# Tuning a minibinder against a Bet v I/major latex protein domain

The target is a Bet v I/major latex protein domain-containing protein from Caryophyllales, and the binder is a 76-residue helical miniprotein. Every structure and binding effect described here is computed, not measured.

Target sequence: MATTTSTQEVECATAPARLFKALCLDNHNLFPKVLPDRFKSIELVEGDCNAVGSVRKICFPEGHHYKYAKHRIDGLDEANFYCKYTTIEGDVLNGKYESVVHEIKIVASGTGSVCKLTTHCKPVAGAAPNEEGVKVGREKLKEMTKIVDEYLVANPQAYA

Starting binder: SLSPSEAEAVERAERGLAELERALERSSHPQRDRMLAVVRRAQERLEVMTPEHKYRYVAGLVNLFIAYVRAQLRQQ

In silico complex, binder last:
């Protein structure tokens, strides 16, 4: 029943401020556009945009294993490029996880950034380890981060 | 399913990516390795997408990136 923590670092060409705006502040507009195979829509459903306690509802595309998820912002520090959010509802939790918490921290590296992605999963009582699911999730987060970075490189006025 | 014009747009983007891959393999551009990785990732993603997802991905990102790489190579 112990919380499992997975951390990875992703090198990005885009500087931290633009990357943070895209990944954390405006993902509800950006992600369905650049990742249509993963996100049908993301909508603010509670609270003010980018306020702690605000909730975004992710609707997954038709045919996806999951139907939706809701993410609550638990921490946001724009000056230090940090965001913490929790999956509070969603098919990913059903029968598997008591909680899933994500953290994003972006630091400058040369003219670009390193994006530190951390996921904390607390399994429900009696759940078996899900090592393959963790591995798949890490690769999907890395790919998502790379695709957002590619968009920003190709579109230099975005979030400038 | 896609209209003929949407299917043509996807095919055009796929050809553009293949042309850029060959050009980048020969290039000495400082960003060559990064751009080549992006082209190859786009090709891999397109291989596993449904036709509708392919079109939206092409319209939303791939065409933008193709134009960007072409502009970068022209500056050489």
């Amino acid at each position: 029943m112990a919380t499992t923590t997975s951390t990875q670092e992703v090198e990005c060409a885009t500087a931290p401020a633009r990357l943070f705006k895209a990944l954390c502040l405006d993902n509800h507009n950006l992600f369905p556009k650049v990742l249509p195979d993963r996100f049908k829509s993301i909508e603010l459903v509670e609270g003010d945009c980018n306020a702690v306690g605000s909730v975004r509802k992710i609707c997954f595309p038709e045919g996806h294993h999951y139907k939706y998820a809701k993410h609550r912002i638990d921490g946001l520090d724009e000056a230090n490029f940090y965001c913490k959010y929790t999956t509070i509802e969603g098919d990913v939790l059903n029968g598997k996880y008591e909680s899933v918490v994500h953290e994003i921290k972006i630091v400058a590296s040369g003219t670009g950034s390193v994006c530190k992605l951390t996921t904390h999963c607390k399994p429900v009582a009696g759940a078996a380890p899900n090592e393959e699911g963790v591995k798949v999730g890490r690769e999907k987060l890395k790919e998502m981060t790379k695709i957002v970075d590619e968009y920003l490189v190709a579109n230099p006025q975005a979030y400038a | 399913s896609l209209s003929p014009s949407e299917a043509e747009a996807v095919e055009r983007a796929e050809r553009g990516l293949a042309e850029l891959e060959r050009a980048l393999e020969r290039s000495s551009h400082p960003q060559r390795d990064r751009m080549l990785a992006v082209v190859r990732r786009a090709q891999e993603r397109l291989e596993v997408m449904t036709p509708e997802h392919k079109y939206r991905y092409v319209a939303g990102l791939v065409n933008l990136f193709i134009a960007y790489v072409r502009a970068q190579l022209r500056q050489q």

The binder lies across a target helix and a neighboring loop. From its helix 2, Val38 rests on target Glu150, Arg41 forms a salt bridge with that glutamate, and Arg45 pairs with target Asp37. From helix 3, His53, Arg56 and Tyr57 gather around target Pro36. Leu61, Leu64 and Tyr68 cover a largely nonpolar patch that includes target Val34, Tyr151, Val153 and Ala154.

Each mutant is built from and compared with the parent, the best design so far. Target residues are always labeled as such; all others belong to the binder.

## 1. Arg41→Tyr/Arg56→Leu

This pair is predicted to be tolerated, ranking about level with the parent, which is kept. The binder adopts a different pose, however. Tyr41 has no steady partner in place of target Glu150, and position 56 leaves target Pro36 for target Tyr82. A level result therefore says little about what the arginines contribute in the original pose.

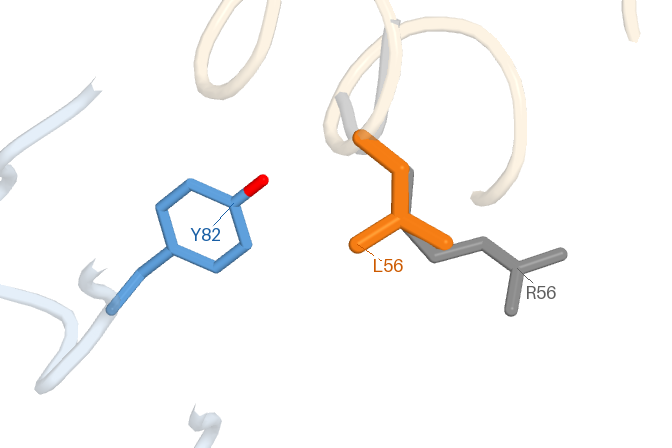
Arg56→Leu near target Tyr82, with the old binder laid onto the new pose; close-ups show the old side chain gray, the new one orange and target residues blue. Here and below, any dashes link polar atoms that lie close in one sampled model; only those that persist from model to model count as bonds in the text.

## 2. Arg45→Thr

Arg45→Thr is predicted to weaken binding. The arginine pairs with target Asp37 and lies against target Ile147, whereas the mutant cannot be placed reliably. Short, neutral threonine probably lacks both the reach and the charge for this job.

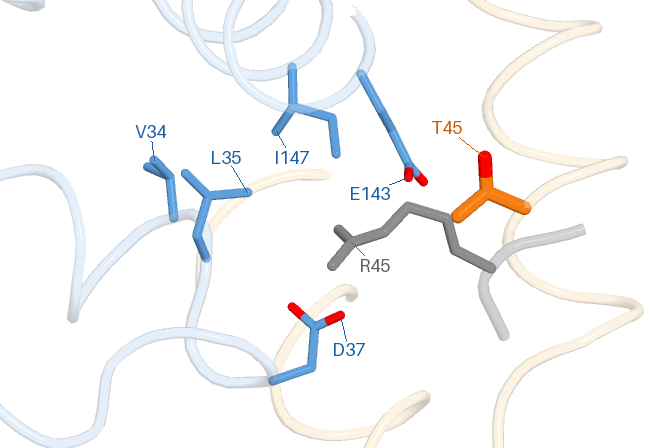
Arg45→Thr among target Val34, Asp37 and Ile147.

## 3. Leu61→Lys

The calculation disfavors Leu61→Lys. Leucine nestles against target Val34 and Tyr151, and no dependable pose emerges with lysine. The likely cost is stripping water from a charged group to fit it into a nonpolar patch.

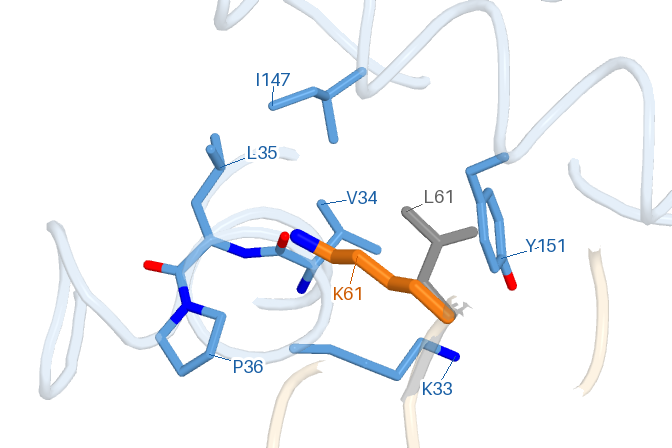
Leu61→Lys laid onto the parent's pose, near target Val34 and Tyr151.

## 4. His53→Lys

With His53→Lys, the modelled interface deteriorates. Histidine touches target Pro36, Asp37 and Pro61, but the mutant's placement is uncertain. Despite the nearby acid, a flexible, charged chain may suit these proline surfaces poorly.

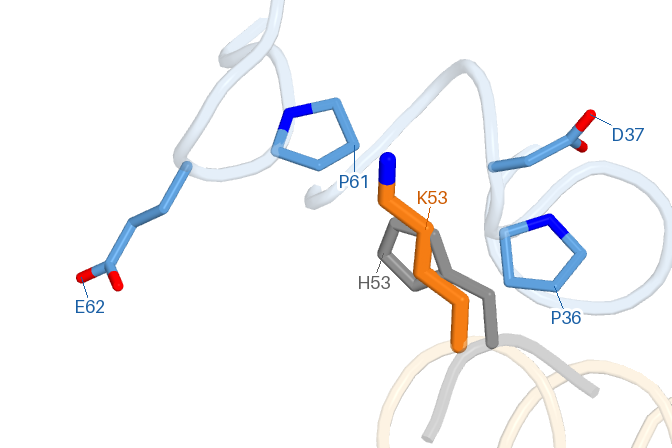
His53→Lys beside target Pro36, Asp37, Pro61 and Glu62.

## 5. Val38→Tyr/Arg45→Asn

These mutations are predicted to be damaging, and the complex has no convincing arrangement. Tyrosine may crowd target Glu150, where valine fits, while asparagine cannot reproduce the salt bridge to target Asp37. Either or both could be responsible.

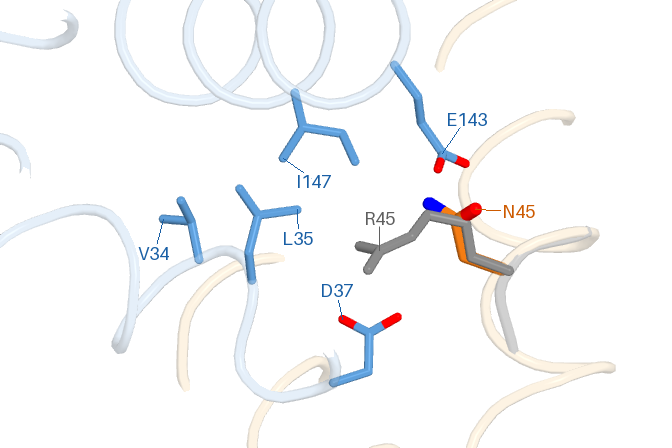
Arg45→Asn laid onto the parent's pose, near target Asp37 and Ile147.

## 6. Ala59→Glu

Ala59→Glu is predicted to strengthen binding greatly, and this mutant becomes the parent. Neither residue at this helix 3 position makes steady contact with the target, although Phe65 now meets target Ala154. The contacts do not explain so large a gain; an indirect effect on the binder's shape or charge is possible.

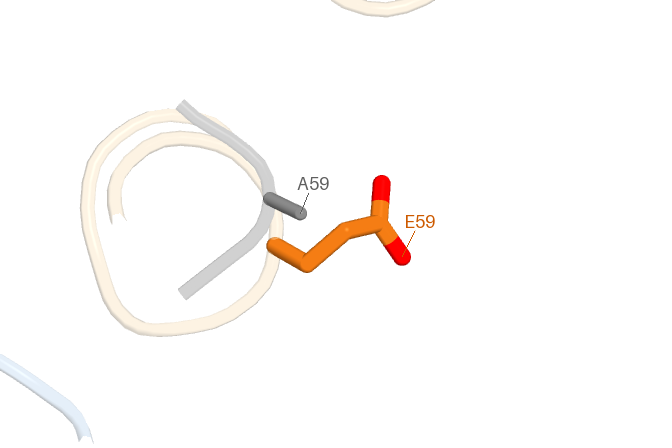
Ala59→Glu, with no target residue close enough to draw.

## 7. Arg34→His/Arg41→Lys

This combination is strongly disfavored by the calculation. In the parent, Arg34 touches target Ala13, and Arg41 pairs with target Glu150 while lying against the like-charged target Lys146. The mutant has no trustworthy pose. Lysine keeps the charge, so arginine's reach or shape may matter, but the loss could also come from position 34.

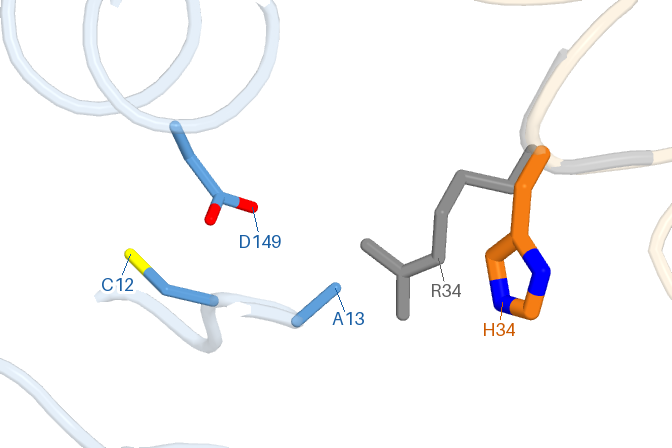
Arg34→His laid onto the parent's pose, near target Cys12, Ala13 and Asp149.

## 8. Arg41→Met

On its own, Arg41→Met is predicted to weaken binding sharply, leaving the binder without a reliable placement. Methionine offers a long chain for packing but cannot form a salt bridge with target Glu150, which suggests that the charged tip helps hold this pose.

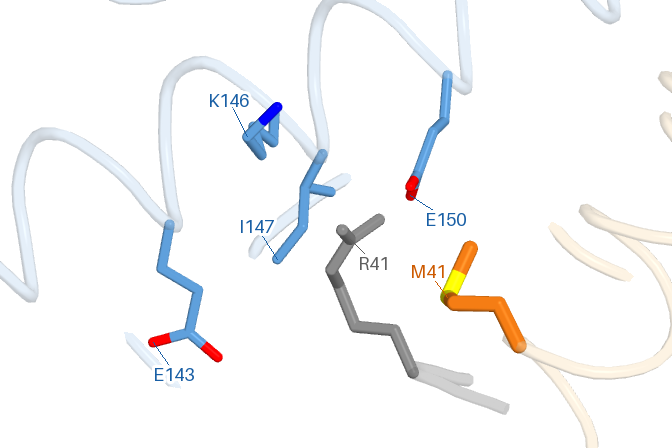
Arg41→Met among target Glu143, Lys146, Ile147 and Glu150.

## 9. Arg45→Met/Tyr57→Phe

The modelled interface deteriorates badly with this pair, and its geometry becomes uncertain. Phenylalanine retains the ring that rests on target Pro36, while methionine gives up the charge facing target Asp37. The lost salt bridge is the likelier cause, though the missing tyrosine hydroxyl cannot be ruled out.

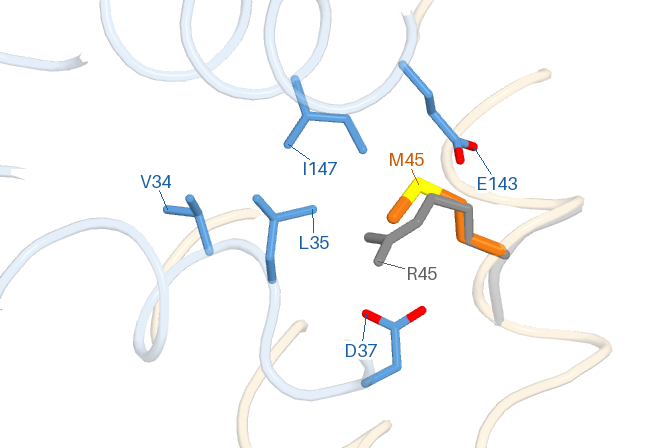
Arg45→Met laid onto the parent's pose, near target Asp37 and Ile147.

## 10. Tyr57→Val

Tyr57→Val is predicted to be highly damaging. Tyrosine lies against target Pro36, and the valine mutant finds no clear pose. Aromatic rings stack well on proline; valine probably falls short of it and is also less comfortable in a helix.

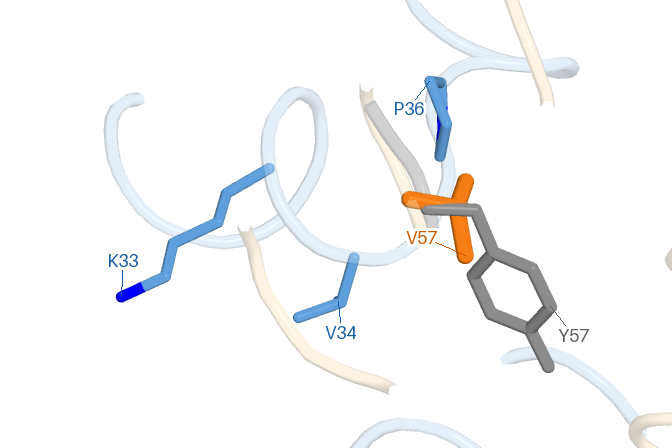
Tyr57→Val laid onto the parent's pose, near target Lys33, Val34 and Pro36.

## 11. Leu64→Ser

The calculation strongly favors Leu64→Ser, which joins Glu59 in the parent. Leucine's packing against target Tyr151 gives way to a hydrogen bond from serine to target Asn155, while Arg41 loses its packing contact with target Glu150. A small polar group seems to suit this spot at the end of the target helix better than a bulky nonpolar one.

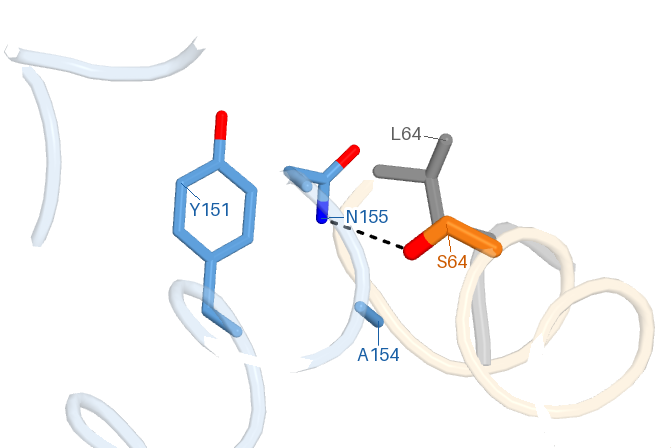
Leu64→Ser beside target Tyr151, Ala154 and Asn155.

## 12. Val38→Ala/Phe65→Ile

Together, these mutations are predicted to be advantageous, and both are carried forward. Ala38 still meets target Glu150, Ile65 only grazes target Ala154 where phenylalanine lay against it, and Arg41 gains contact with target Ile147. Smaller side chains may let the helices settle more comfortably, but neither mutation can be credited alone.

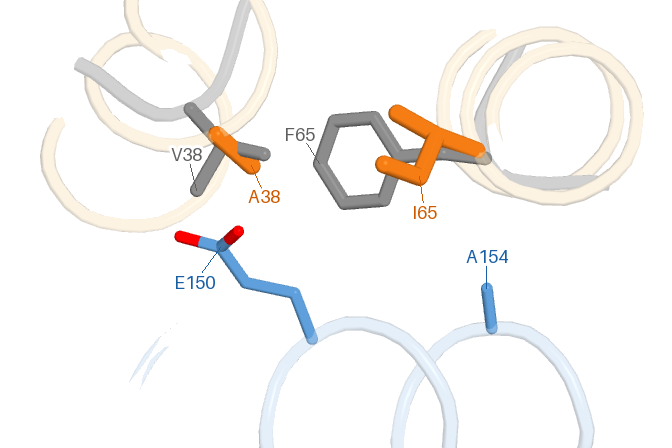
Val38→Ala/Phe65→Ile with target Glu150 and Ala154.

## 13. Arg45→Pro/Tyr57→Arg

This double mutation is predicted to weaken binding. Pro45 loses the contacts with target Asp37 and Ile147, and may distort helix 2. Arg57 still reaches target Pro36. Elsewhere, Arg56 gains a hydrogen bond to the backbone of target Pro32, but Glu44 approaches target Glu143, a potentially repulsive pairing.

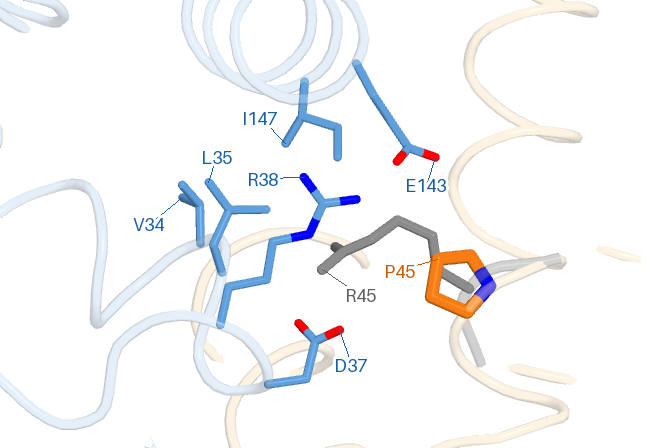
Arg45→Pro near target Asp37, Arg38, Glu143 and Ile147.

## 14. Arg45→His/Ser64→Ile

Here the modelled interface deteriorates severely. His45 touches and hydrogen-bonds to target Asp37, but gives up the salt bridge and the contact with target Ile147. Ile64 trades the hydrogen bond to target Asn155 for packing against target Tyr151 and Ala154. The new contacts apparently cannot repay those losses.

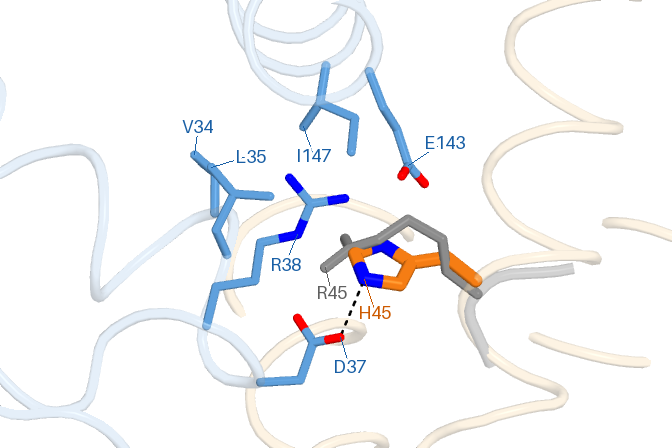
Arg45→His near target Asp37, Arg38 and Ile147.

## 15. His53→Trp/Ser64→Phe

The two aromatic replacements are disfavored by the calculation. Trp53 keeps target Asp37 and Pro61 but loses target Pro36, and Phe64 leans on target Asn155 without hydrogen-bonding to it. Extra bulk may be a poor exchange at either site.

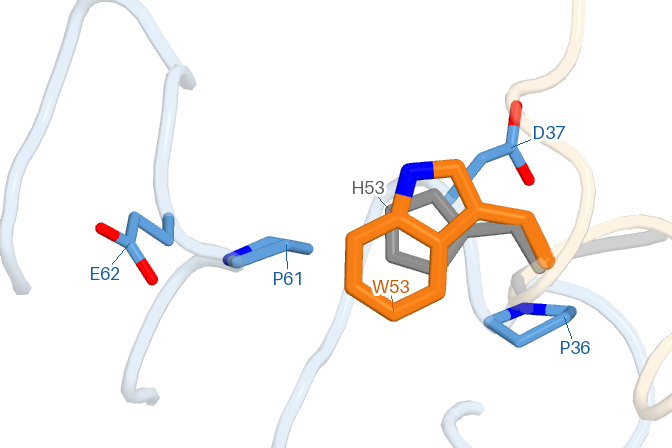
His53→Trp beside target Pro36, Asp37, Pro61 and Glu62.

## 16. His53→Ile

His53→Ile is predicted to be tolerated, with no clear gain, so the parent stays. Isoleucine holds on to target Pro36 and Asp37, though not target Pro61. Set beside the lysine mutant, this suggests that compact packing matters more here than histidine's polar ring.

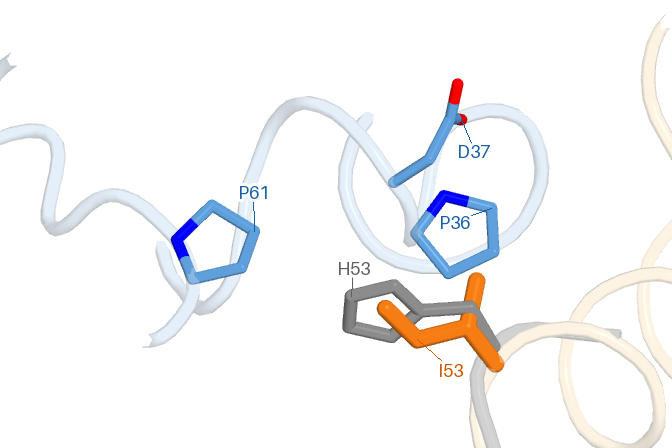
His53→Ile beside target Pro36, Asp37 and Pro61.

## 17. Ala37→Leu/Arg41→Tyr

Predicted binding weakens with this pair. Leu37 loses alanine's faint touch on target Glu150. Tyr41 keeps target Ile147 and hydrogen-bonds to target Glu143, but abandons target Lys146 and the salt bridge to target Glu150. Meanwhile, Arg45 gains a hydrogen bond to the backbone of target Val34, and Arg34 leaves target Ala13. The missing salt bridge plausibly contributes to the decline.

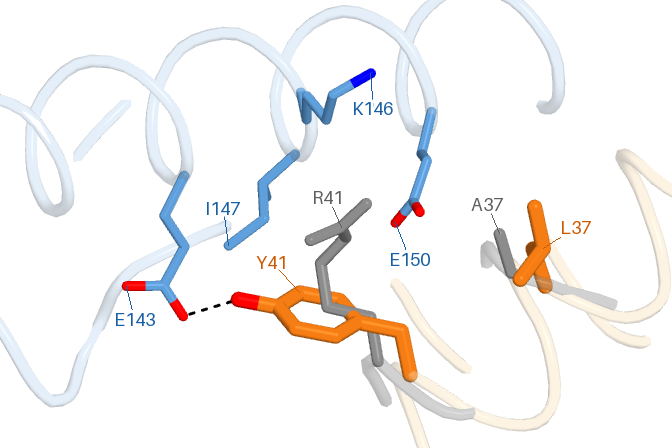
Ala37→Leu/Arg41→Tyr with target Glu143, Lys146, Ile147 and Glu150.

## 18. Ala38→Arg/Gln43→Met

This combination is predicted to be damaging. Arg38 reaches target Val153 as well as target Glu150, yet forms no salt bridge, and position 43 has no steady partner before or after. Arg41 loses target Ile147 and sits near the charge of target Lys146, while Arg34 loses target Ala13. The added arginine may be displacing its neighbors.

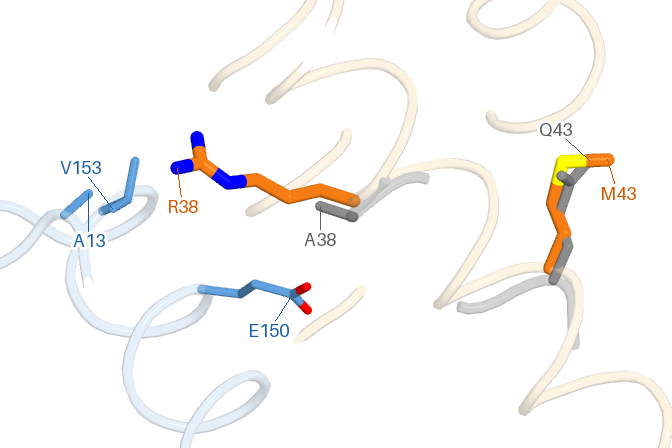
Ala38→Arg/Gln43→Met with target Ala13, Glu150 and Val153.

## 19. Arg56→Ala

Arg56→Ala leaves predicted binding about unchanged and is not carried forward. Alanine touches target Pro36 as arginine does, so the long, charged side chain appears dispensable in this parent.

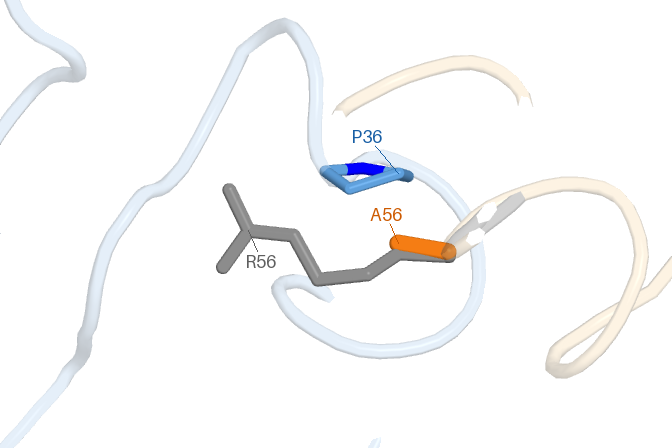
Arg56→Ala beside target Pro36.

## The best design and what this target wants

The best design is mutant 12, carrying Val38→Ala/Ala59→Glu/Leu64→Ser/Phe65→Ile. It ranks far above the start in the calculation, and its interface is modelled with confidence.

Final binder: SLSPSEAEAVERAERGLAELERALERSSHPQRDRMLAAVRRAQERLEVMTPEHKYRYVEGLVNSIIAYVRAQLRQQ

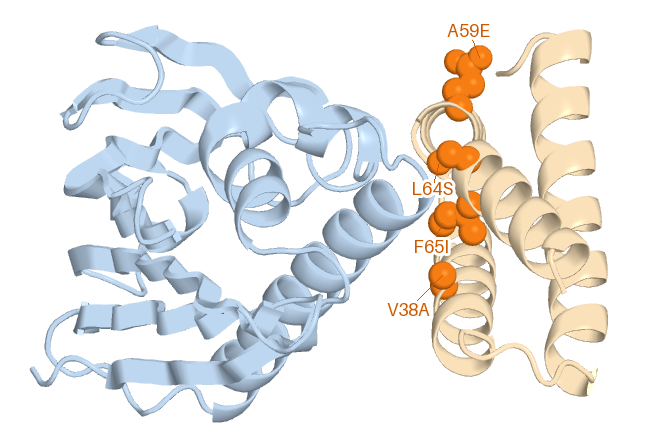
The whole final complex, with the target pale blue, the binder pale orange and side chains that differ from the start as orange spheres.

In this pose, the predictions favor two arginines on helix 2: Arg41 facing target Glu150 and Arg45 facing target Asp37, both also lying against target Ile147. Every mutant lacking Arg45 fares worse, and the only one to tolerate losing Arg41 docks differently.

Around target Pro36, they favor an aromatic ring at 57 and a medium-sized packing residue, histidine or isoleucine, at 53, while alanine suffices at 56. Position 61 is best left nonpolar against target Val34 and Tyr151, and position 64 does best as a small hydrogen-bonding partner for target Asn155. Glu59 is strongly favored without a steady contact of its own, and Ala38 and Ile65 are favored as a pair.

The calculations argue against neutral replacements for the salt-bridging arginines, lysine at 53 or 61, and valine at 57. Bulky residues also look unpromising at 64 and 38, although the evidence at 38 comes entirely from double mutants.